# Fitting a helical minibinder to a Capnocytophaga protein

How does a small protein grip a surface that mixes oily side chains with charged ones? Hydrophobic groups need a close-fitting cover, while charged groups need water or a polar partner. That is the problem posed by our target, a Zn-ribbon-containing, possibly RNA-binding protein from Capnocytophaga, whose sequence here may represent just one domain.

Target sequence: MDGNTNTLSEVIQQIVKQNHLTYGLQKASLPELWNELMGKAIAKYTSSVELKGSTLYVHLTSPALSNELSYGKSKIIDNLNERLGEPLIQKLIFLN

Starting binder, 80 residues: SRLAREIRQTQEDIGGIIAAIGWQKFILAQAIRKYEASGGDPDKGRDVERQRAQLDRQIAKAKQKIAELKRLQAELAAQQ

The predicted pose of the binder on its target:
Amino acid sequence: MDGNTNTLSEVIQQIVKQNHLTYGLQKASLPELWNELMGKAIAKYTSSVELKGSTLYVHLTSPALSNELSYGKSKIIDNLNERLGEPLIQKLIFLN
Amino acid sequence: SRLAREIRQTQEDIGGIIAAIGWQKFILAQAIRKYEASGGDPDKGRDVERQRAQLDRQIAKAKQKIAELKRLQAELAAQQ
């Protein structure tokens, strides 16, 4: 019954700590994940990838690329979240 | 010069559109696989058509930009 004596509070605190570590690791992995998903040609035009909260900011050095990718932001978000294993990204913003 | 700047900008536009075409081909292939795995779900079929139409639009836009580049390059050569 009480053989595993972690209190509910201790379990909640451990989940919160793990989530913060996981978020930090996922956030740090996004630049490489972006490059792997989008391919070498798009990586050439990508100067930064940063997750702030649930919004992914991607700086593209090509306005034409940004315009074309904006049609399908939802597909990009879905593919990134699938590789992350959870719906971490809710919004994608292209900066030029 | 103005013409040299236009040529460089057009070359950059072509590069960006070509990069986007690569991504769009991946998305189209993914949409086709989802449609086939679903056994022909009409909503997934409409997504395939939508992604193909976008790919076609991007290819047409690239062709227009390439023609523009050739025109600009010929104009520059005529000035020399």
């Amino acid at each position: 019954m009480d053989g595993n004596t972690n209190t509910l509070s201790e379990v909640i605190q451990q989940i919160v700590k793990q989530n913060h570590l996981t978020y930090g690791l996922q956030k740090a992995s996004l630049p490489e994940l972006w490059n792997e998903l989008m391919g070498k040609a798009i990586a050439k035009y990508t100067s930064s990838v940063e997750l702030k909260g649930s919004t992914l900011y991607v700086h593209l050095t090509s306005p034409a690329l940004s315009n074309e990718l904006s049609y399908g932001k939802s597909k990009i978000i879905d593919n990134l979240n699938e590789r992350l294993g959870e719906p971490l990204i809710q919004k994608l913003i292209f900066l030029n | 010069s103005r013409l040299a700047r236009e040529i460089r900008q057009t070359q950059e536009d072509i590069g960006g559109i070509i990069a986007a075409i690569g991504w769009q081909k991946f998305i189209l292939a993914q949409a086709i696989r989802k449609y086939e795995a679903s056994g022909g779900d009409p909503d997934k079929g409409r997504d395939v058509e939508r992604q193909r139409a976008q790919l076609d639009r991007q290819i047409a836009k690239a062709k227009q930009k390439i023609a523009e580049l050739k025109r600009l390059q010929a104009e520059l050569a005529a000035q020399q």

All structures and effects described here come from prediction rather than measurement, and real binding may differ.

At the start, the binder's helix 1 lays W23 on a hydrophobic patch made of target L37, M38, I42, L69 and I76. Helix 2 offers D47 to target K75, and R57 and K61 to target E68. Each variant is made from the working design, the best so far, and compared with it. Edited positions always belong to the binder.

## The periphery and the hydrophobic patch

Problem: Would a variant with L to I at position 3 and E to K at position 68 bind less well than the starting design?

Solution: No, it is predicted to bind about as well. Neither position holds a steady target contact before or after, which may explain why even a charge reversal passes unnoticed. The working design stays.

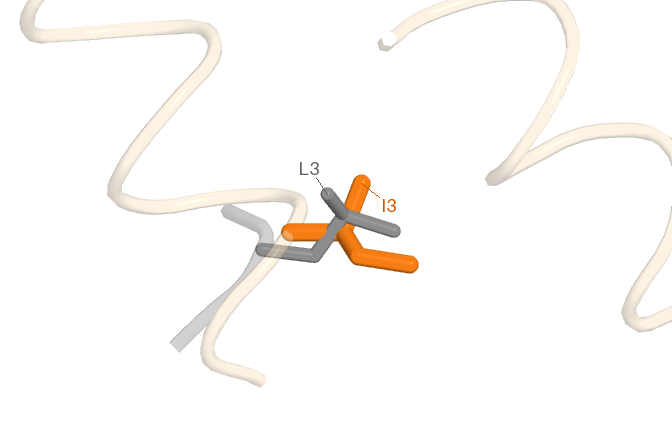
L to I at position 3, with no target residue near enough to draw; close-ups show old side chains gray, new ones orange and target residues blue. In every panel, a dashed line is a polar contact in that particular model; a bond that most other predictions lack is treated as absent in the text.

Problem: Do W to Y at position 23, I to M at position 27 and R to L at position 50 tend to improve or spoil binding?

Solution: They improve predicted binding greatly, and this variant becomes the working design. The smaller Y23 covers the same hydrophobic patch but no longer reaches target N79. M27 rests on target K75, as I27 did. R50 grazed target Y71, whereas L50 has no steady partner, and binder A19 leaves target I42. These contacts do not explain the gain.

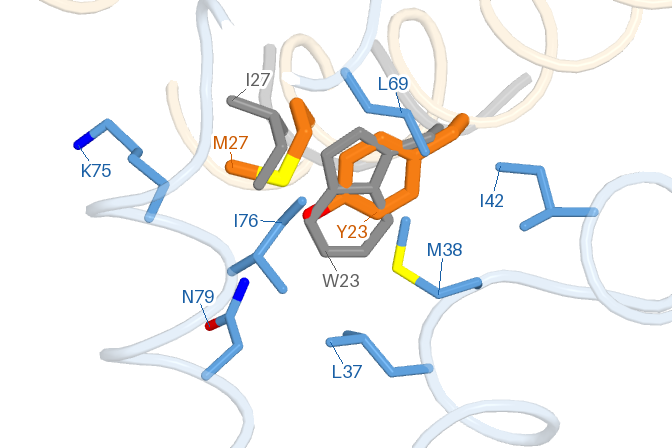
W to Y at position 23 and I to M at position 27, with target L37, M38, I42, L69, K75, I76 and N79.

## Helix 1 along target Y45, A64 and L65

Problem: Suppose we introduce D to W at position 13 and G to A at position 16. What happens to binding?

Solution: Predicted binding decreases. W13 keeps the contact with target A64. G16 only brushed the surface, while A16 touches target A64 and L65 and forms a backbone hydrogen bond with target Y45. Added contact is no guarantee of improvement, and the extra bulk may strain the fit.

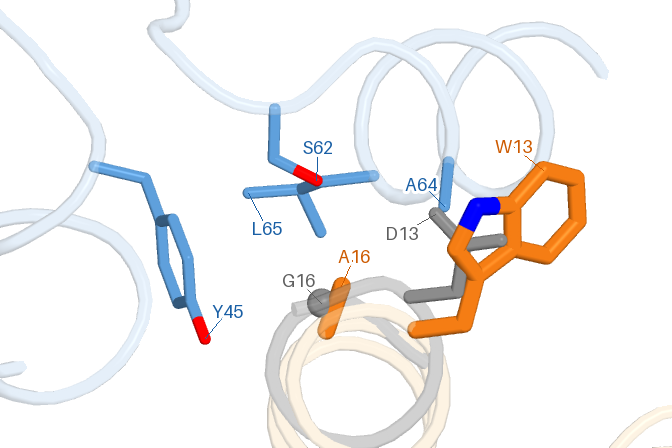
G to A at position 16 and D to W at position 13, with target Y45, S62, A64 and L65.

Problem: Would G to S at position 16, D to N at position 47 and Q to K at position 51 weaken binding?

Solution: Yes, greatly in the prediction, which finds no reliable pose. N47 lacks the charge that paired D47 with target K75, and K51 puts a like charge near that lysine. S16 may also crowd the space glycine left free.

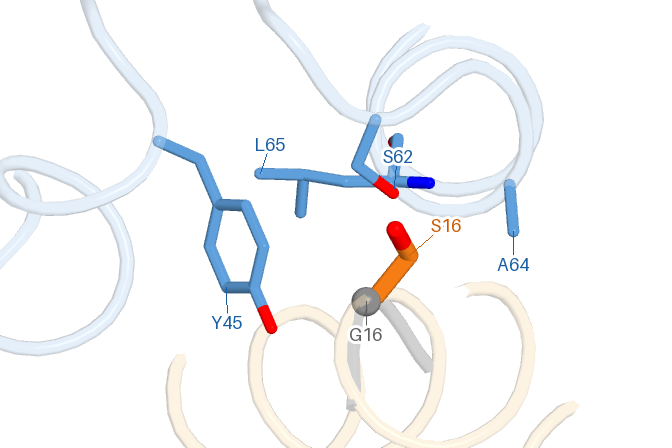
G to S at position 16, superimposed beside target Y45, S62, A64 and L65.

Problem: Is binding helped or harmed by E to Q at position 12, A to P at position 20 and Y to P at position 23?

Solution: It is predicted to suffer badly, with no dependable binding arrangement. E12 only skimmed target Y45 and S62, but A20 lay against target E68 and Y23 covered the patch. Proline cannot donate a backbone hydrogen bond, so two of them probably disrupt helix 1.

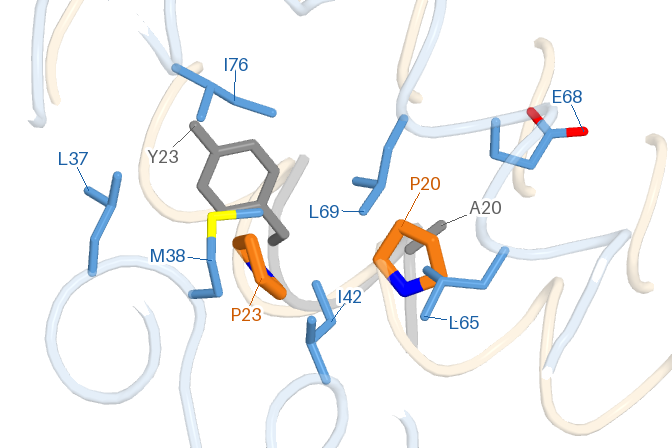
Y to P at position 23 and A to P at position 20, superimposed beside target L37, M38, I42, L65, E68, L69 and I76.

Problem: What follows from E to R at position 12, Y to F at position 23 and K to M at position 61?

Solution: Predicted binding falls sharply, and the binder docks differently. F23 leaves the patch and just grazes target G85, while R12 and M61 find no steady partners. Methionine cannot replace K61's salt bridge to target E68, one plausible contributor.

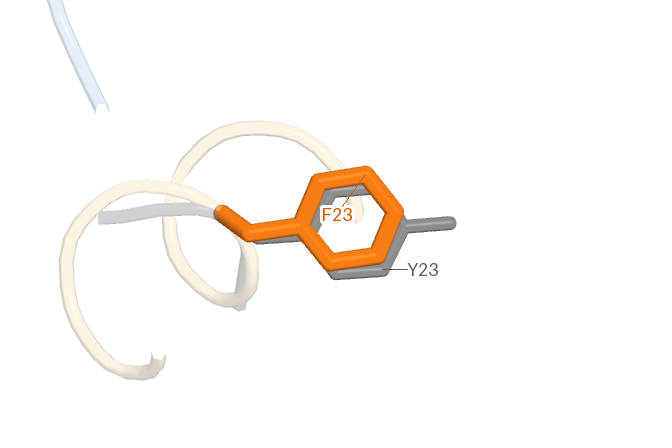
Y to F at position 23 in superimposed designs, with no target residue near enough to draw.

## The rim at target L37, K75 and N79

Problem: Would a variant with F to Y at position 26, M to E at position 27 and Q to P at position 51 bind less well?

Solution: Yes, it is expected to bind far less well, in a shifted pose. Y26 still meets target L37, and E27 stays on target K75 while adding a hydrogen bond to target N79. However, binder Q30 loses its bond to that asparagine and binder D47 loses its salt bridge. P51 gives up a faint contact with target K75 and may distort helix 2.

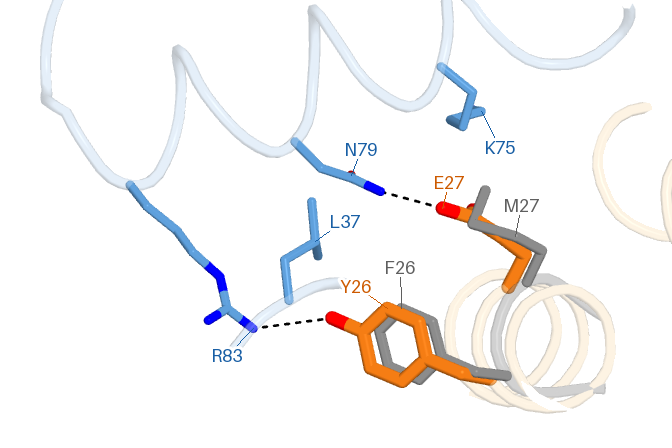
F to Y at position 26 and M to E at position 27, with target L37, K75, N79 and R83.

Problem: Do E to L at position 12 and F to S at position 26 improve or spoil binding?

Solution: They spoil predicted binding severely. L12 skims target Y45 and S62 as E12 did, but S26 loses the ring's contact with target L37. The pose shifts, parting binder Y23 from target L37, M27 from target K75 and Q30 from target N79. The ring may help seat this stretch of helix.

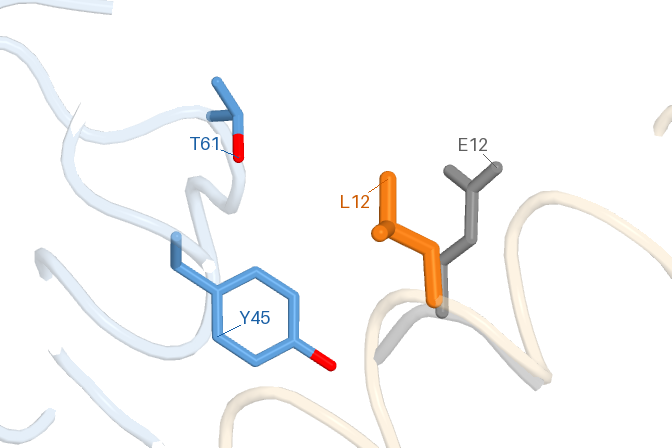
E to L at position 12, with target Y45 and T61.

Problem: Say we introduce A to Y at position 19, F to Y at position 26 and Q to A at position 54. How does binding respond?

Solution: It drops steeply in the prediction, and the binder adopts another pose. A19 nestled against target A41 and Y45, where a tyrosine may not fit, and Y19 ends up on target G85. Position 26 loses target L37, and position 54 loses target Y71.

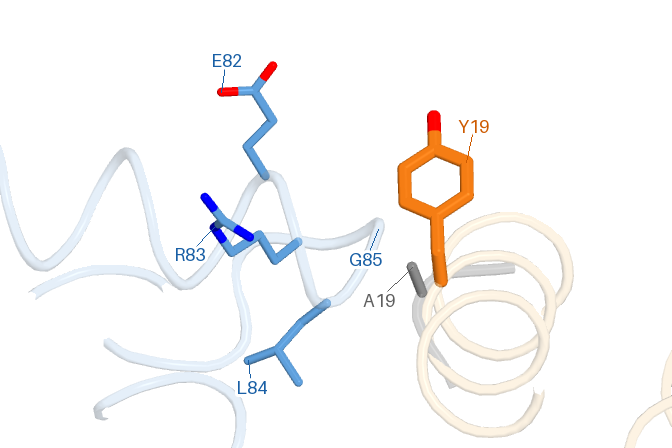
A to Y at position 19 in superimposed designs, with target E82, R83, L84 and G85.

Problem: Would Q to D at position 30, R to E at position 46 and Q to D at position 51 weaken binding?

Solution: No, predicted binding is about the same, and the working design is kept. Position 46 has no steady partner either way. D30 loses the hydrogen bond to target N79, binder D47 loses its salt bridge, and binder Y23 and F26 slip off target L37. New hydrogen bonds to target Y71, one from D51 and a backbone bond involving binder L50, may compensate.

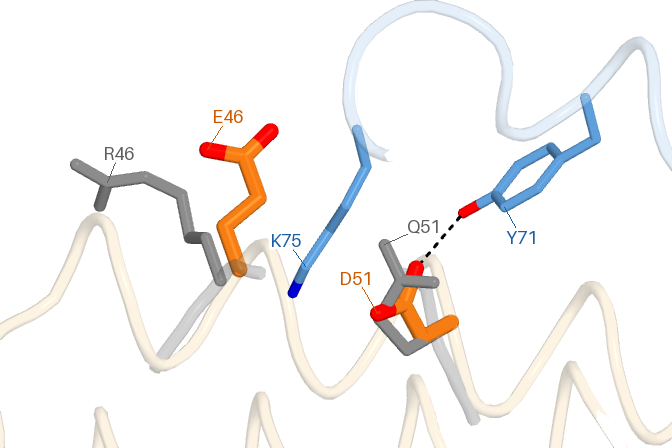
Q to D at position 51 and R to E at position 46, with target Y71 and K75.

## The surface from target E68 to Y45

Problem: Do A to F at position 20 and M to Y at position 27 favor or hinder binding?

Solution: They strongly hinder predicted binding. F20 reaches beyond target E68 to L65 and L69, and Y27 trades target K75 for a hydrogen bond to the backbone of target L37. Meanwhile binder Y23 loses target L37 and I76, and binder F26 also loses that leucine. The new rings seem to gain their contacts at the expense of existing packing.

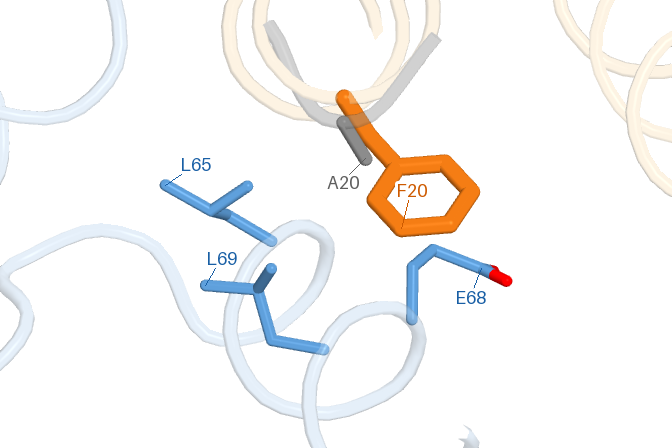
A to F at position 20, with target L65, E68 and L69.

Problem: What happens with I to F at position 17 and Q to S at position 30?

Solution: Binding is expected to decrease. F17 presses on target A64 and E68, which I17 only brushed, while the shorter S30 loses the bond to target N79. Binder Y23 and F26 both leave target L37, perhaps because the added ring tilts the helix.

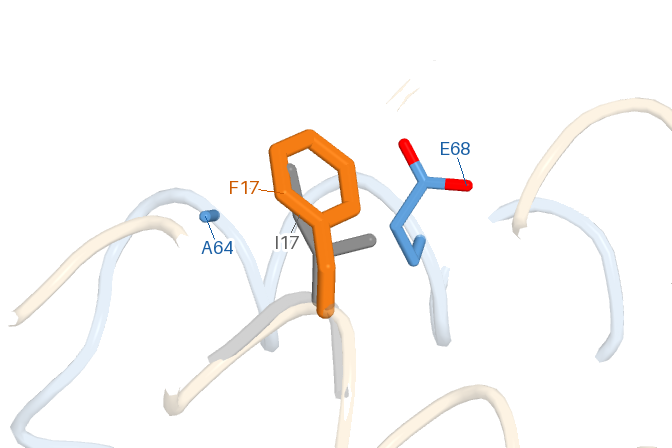
I to F at position 17, with target A64 and E68.

Problem: Would a variant with G to F at position 15 and D to N at position 47 bind less well?

Solution: Yes, much less well by prediction. G15 lay lightly against target Y45, but F15 finds no steady contact, and neutral N47 lets go of target K75. The pose shifts and binder D13 leaves target A64. Either bulk or lost charge could be responsible.

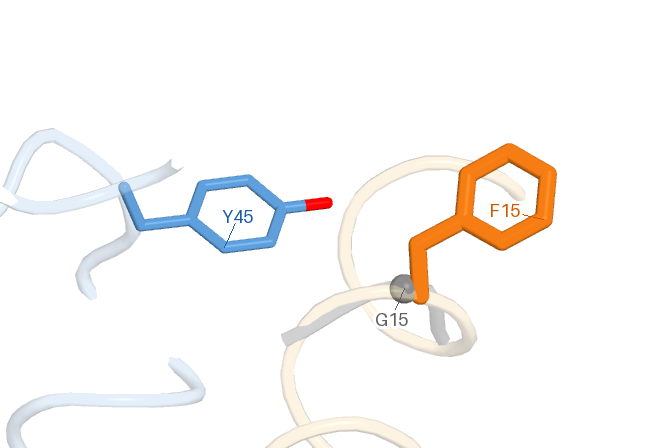
G to F at position 15, with target Y45.

Problem: Do A to H at position 20 and Q to K at position 58 improve or spoil binding?

Solution: They greatly spoil predicted binding, leaving no trustworthy pose. Both original residues met target E68, A20 by packing and Q58 through a hydrogen bond. Lysine might seem suited to that acid, but histidine, like phenylalanine earlier, may be too large for position 20.

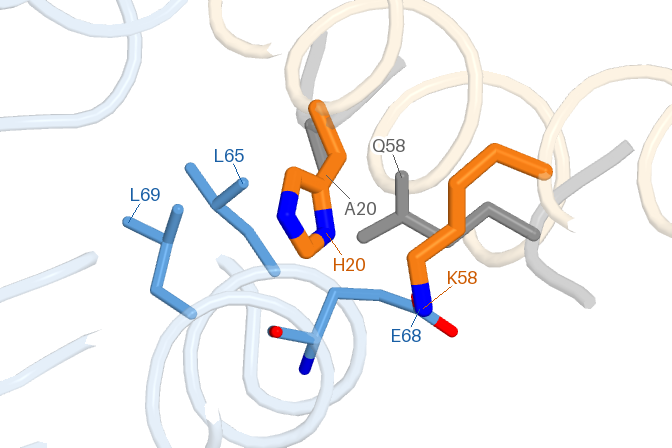
A to H at position 20 and Q to K at position 58, with target L65, E68 and L69.

## Position 23 and the surrounding contacts

Problem: Suppose we make G to F at position 16, Y to M at position 23 and K to R at position 61. What becomes of binding?

Solution: Predicted binding falls heavily, and no convincing pose emerges. R61 keeps the charge that faced target E68, but M23 removes the ring from the patch, and F16 probably crowds target Y45 and L65.

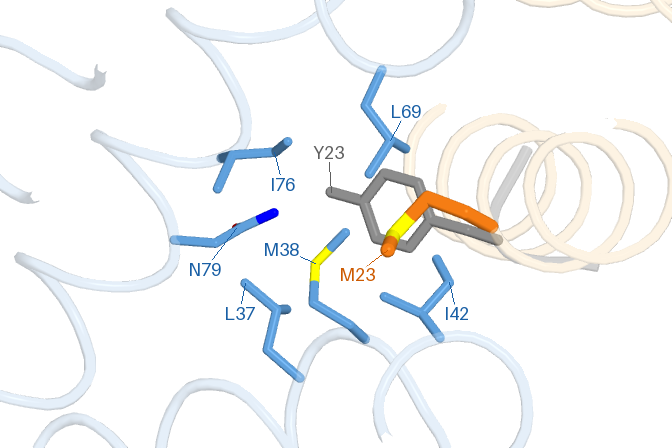
Y to M at position 23, superimposed beside target L37, M38, I42, L69, I76 and N79.

Problem: Would Y to F at position 23 and Q to E at position 58 weaken binding?

Solution: Yes, the predicted loss is large, again without a reliable pose. F23 lacks only a hydroxyl, and the earlier contacts show no hydrogen bond for that group. E58 puts an acid where Q58 bonded to target E68, so repulsion is plausible, though the two edits cannot be separated.

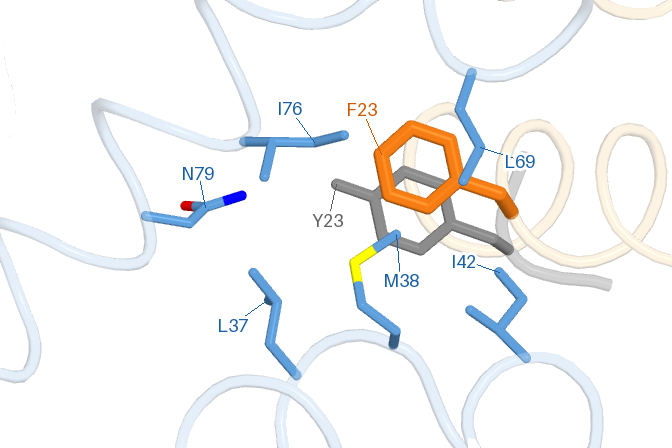
Y to F at position 23, superimposed beside target L37, M38, I42, L69, I76 and N79.

Problem: Do Y to W at position 23 and M to I at position 27 help or harm binding?

Solution: They help predicted binding, and this variant becomes the working design. W23 covers the patch and reaches target N79 again, I27 rests on target K75 as M27 did, and binder F26 eases away from target L37. The broader ring may fit better. Both edits restore starting residues, so the earlier large gain points to L50, which is retained.

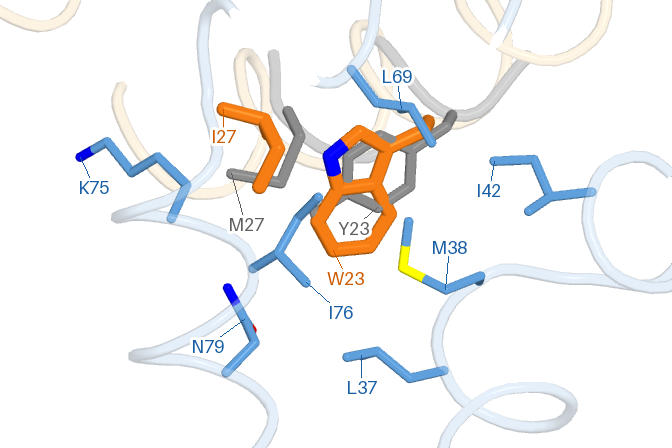
Y to W at position 23 and M to I at position 27, with target L37, M38, I42, L69, K75, I76 and N79.

Problem: What happens to binding with W to Q at position 23 and R to Y at position 57?

Solution: It is predicted to decrease greatly, with the binder docked differently. Q23 abandons the patch for target G85, where it packs and makes a hydrogen bond between backbones. Y57 loses arginine's light touch on target Y71. A polar amide is probably a poor cover for the oily patch.

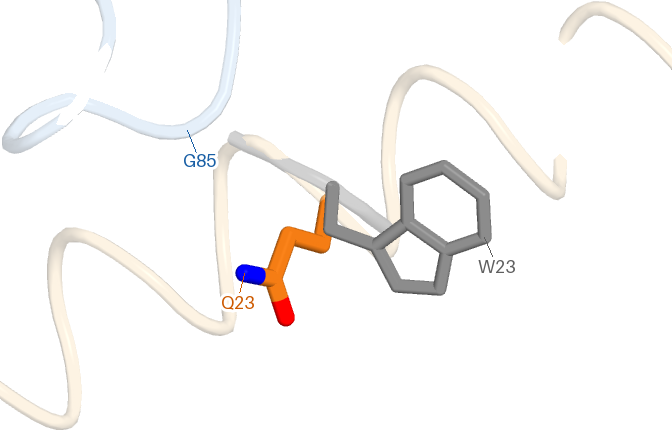
W to Q at position 23 in superimposed designs, with target G85.

Problem: Would a variant with E to L at position 12, W to Q at position 23 and F to L at position 26 bind less well?

Solution: Yes, far less well in the prediction. The pose changes, and Q23 again meets target G85. L26 moves from the edge of target L37 and N79 onto target E86 and P87, while L12 has no steady partner. The repeated relocation suggests that the ring at position 23 anchors the binder.

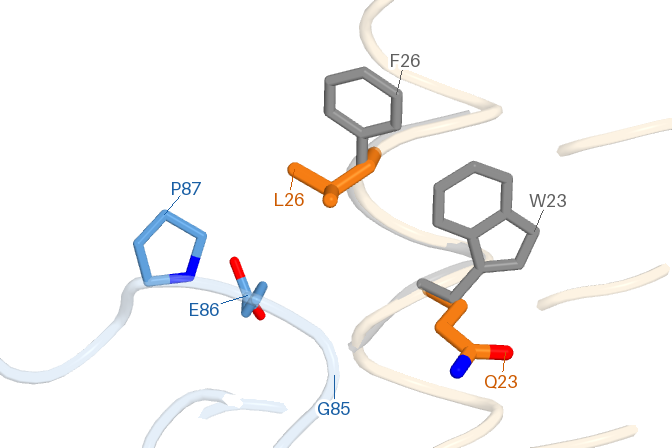
W to Q at position 23 and F to L at position 26 in superimposed designs, with target G85, E86 and P87.

## What this target wants

The best design overall is the variant that restored W23 and I27: SRLAREIRQTQEDIGGIIAAIGWQKFILAQAIRKYEASGGDPDKGRDVELQRAQLDRQIAKAKQKIAELKRLQAELAAQQ

It is predicted to bind far better than the start, with a confidently modelled interface, yet differs only by R to L at position 50. L50 has no steady target contact, so the contacts leave the gain unexplained. Leucine might steady the binder's helices, or losing arginine might ease repulsion near target K75.

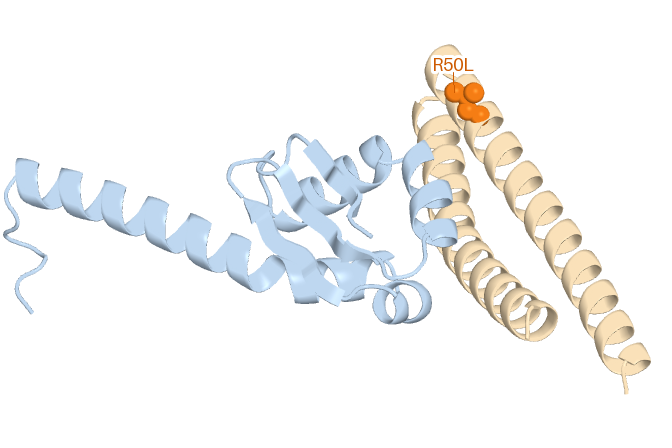
The final complex, with the target pale blue, the binder pale orange and the side chain that differs from the start as orange spheres.

The predictions favor a broad aromatic anchor at binder position 23 over target L37, M38, I42, L69 and I76, best as tryptophan paired with I27 against target K75. They favor leucine over arginine at position 50, phenylalanine at 26, and small residues at 15, 16, 19 and 20, where helix 1 runs close to the target.

Around this core, the favored design pairs binder Q58 and K61 with target E68 and rests binder Q54 on target Y71. Binder D47 pairs with target K75 and binder Q30 with target N79, although these two links appear replaceable.

The predictions discourage prolines in the contacting helices, bulky groups at the small positions, glutamine at 23 and an acid facing target E68. These warnings are inferences, since each edit came with others.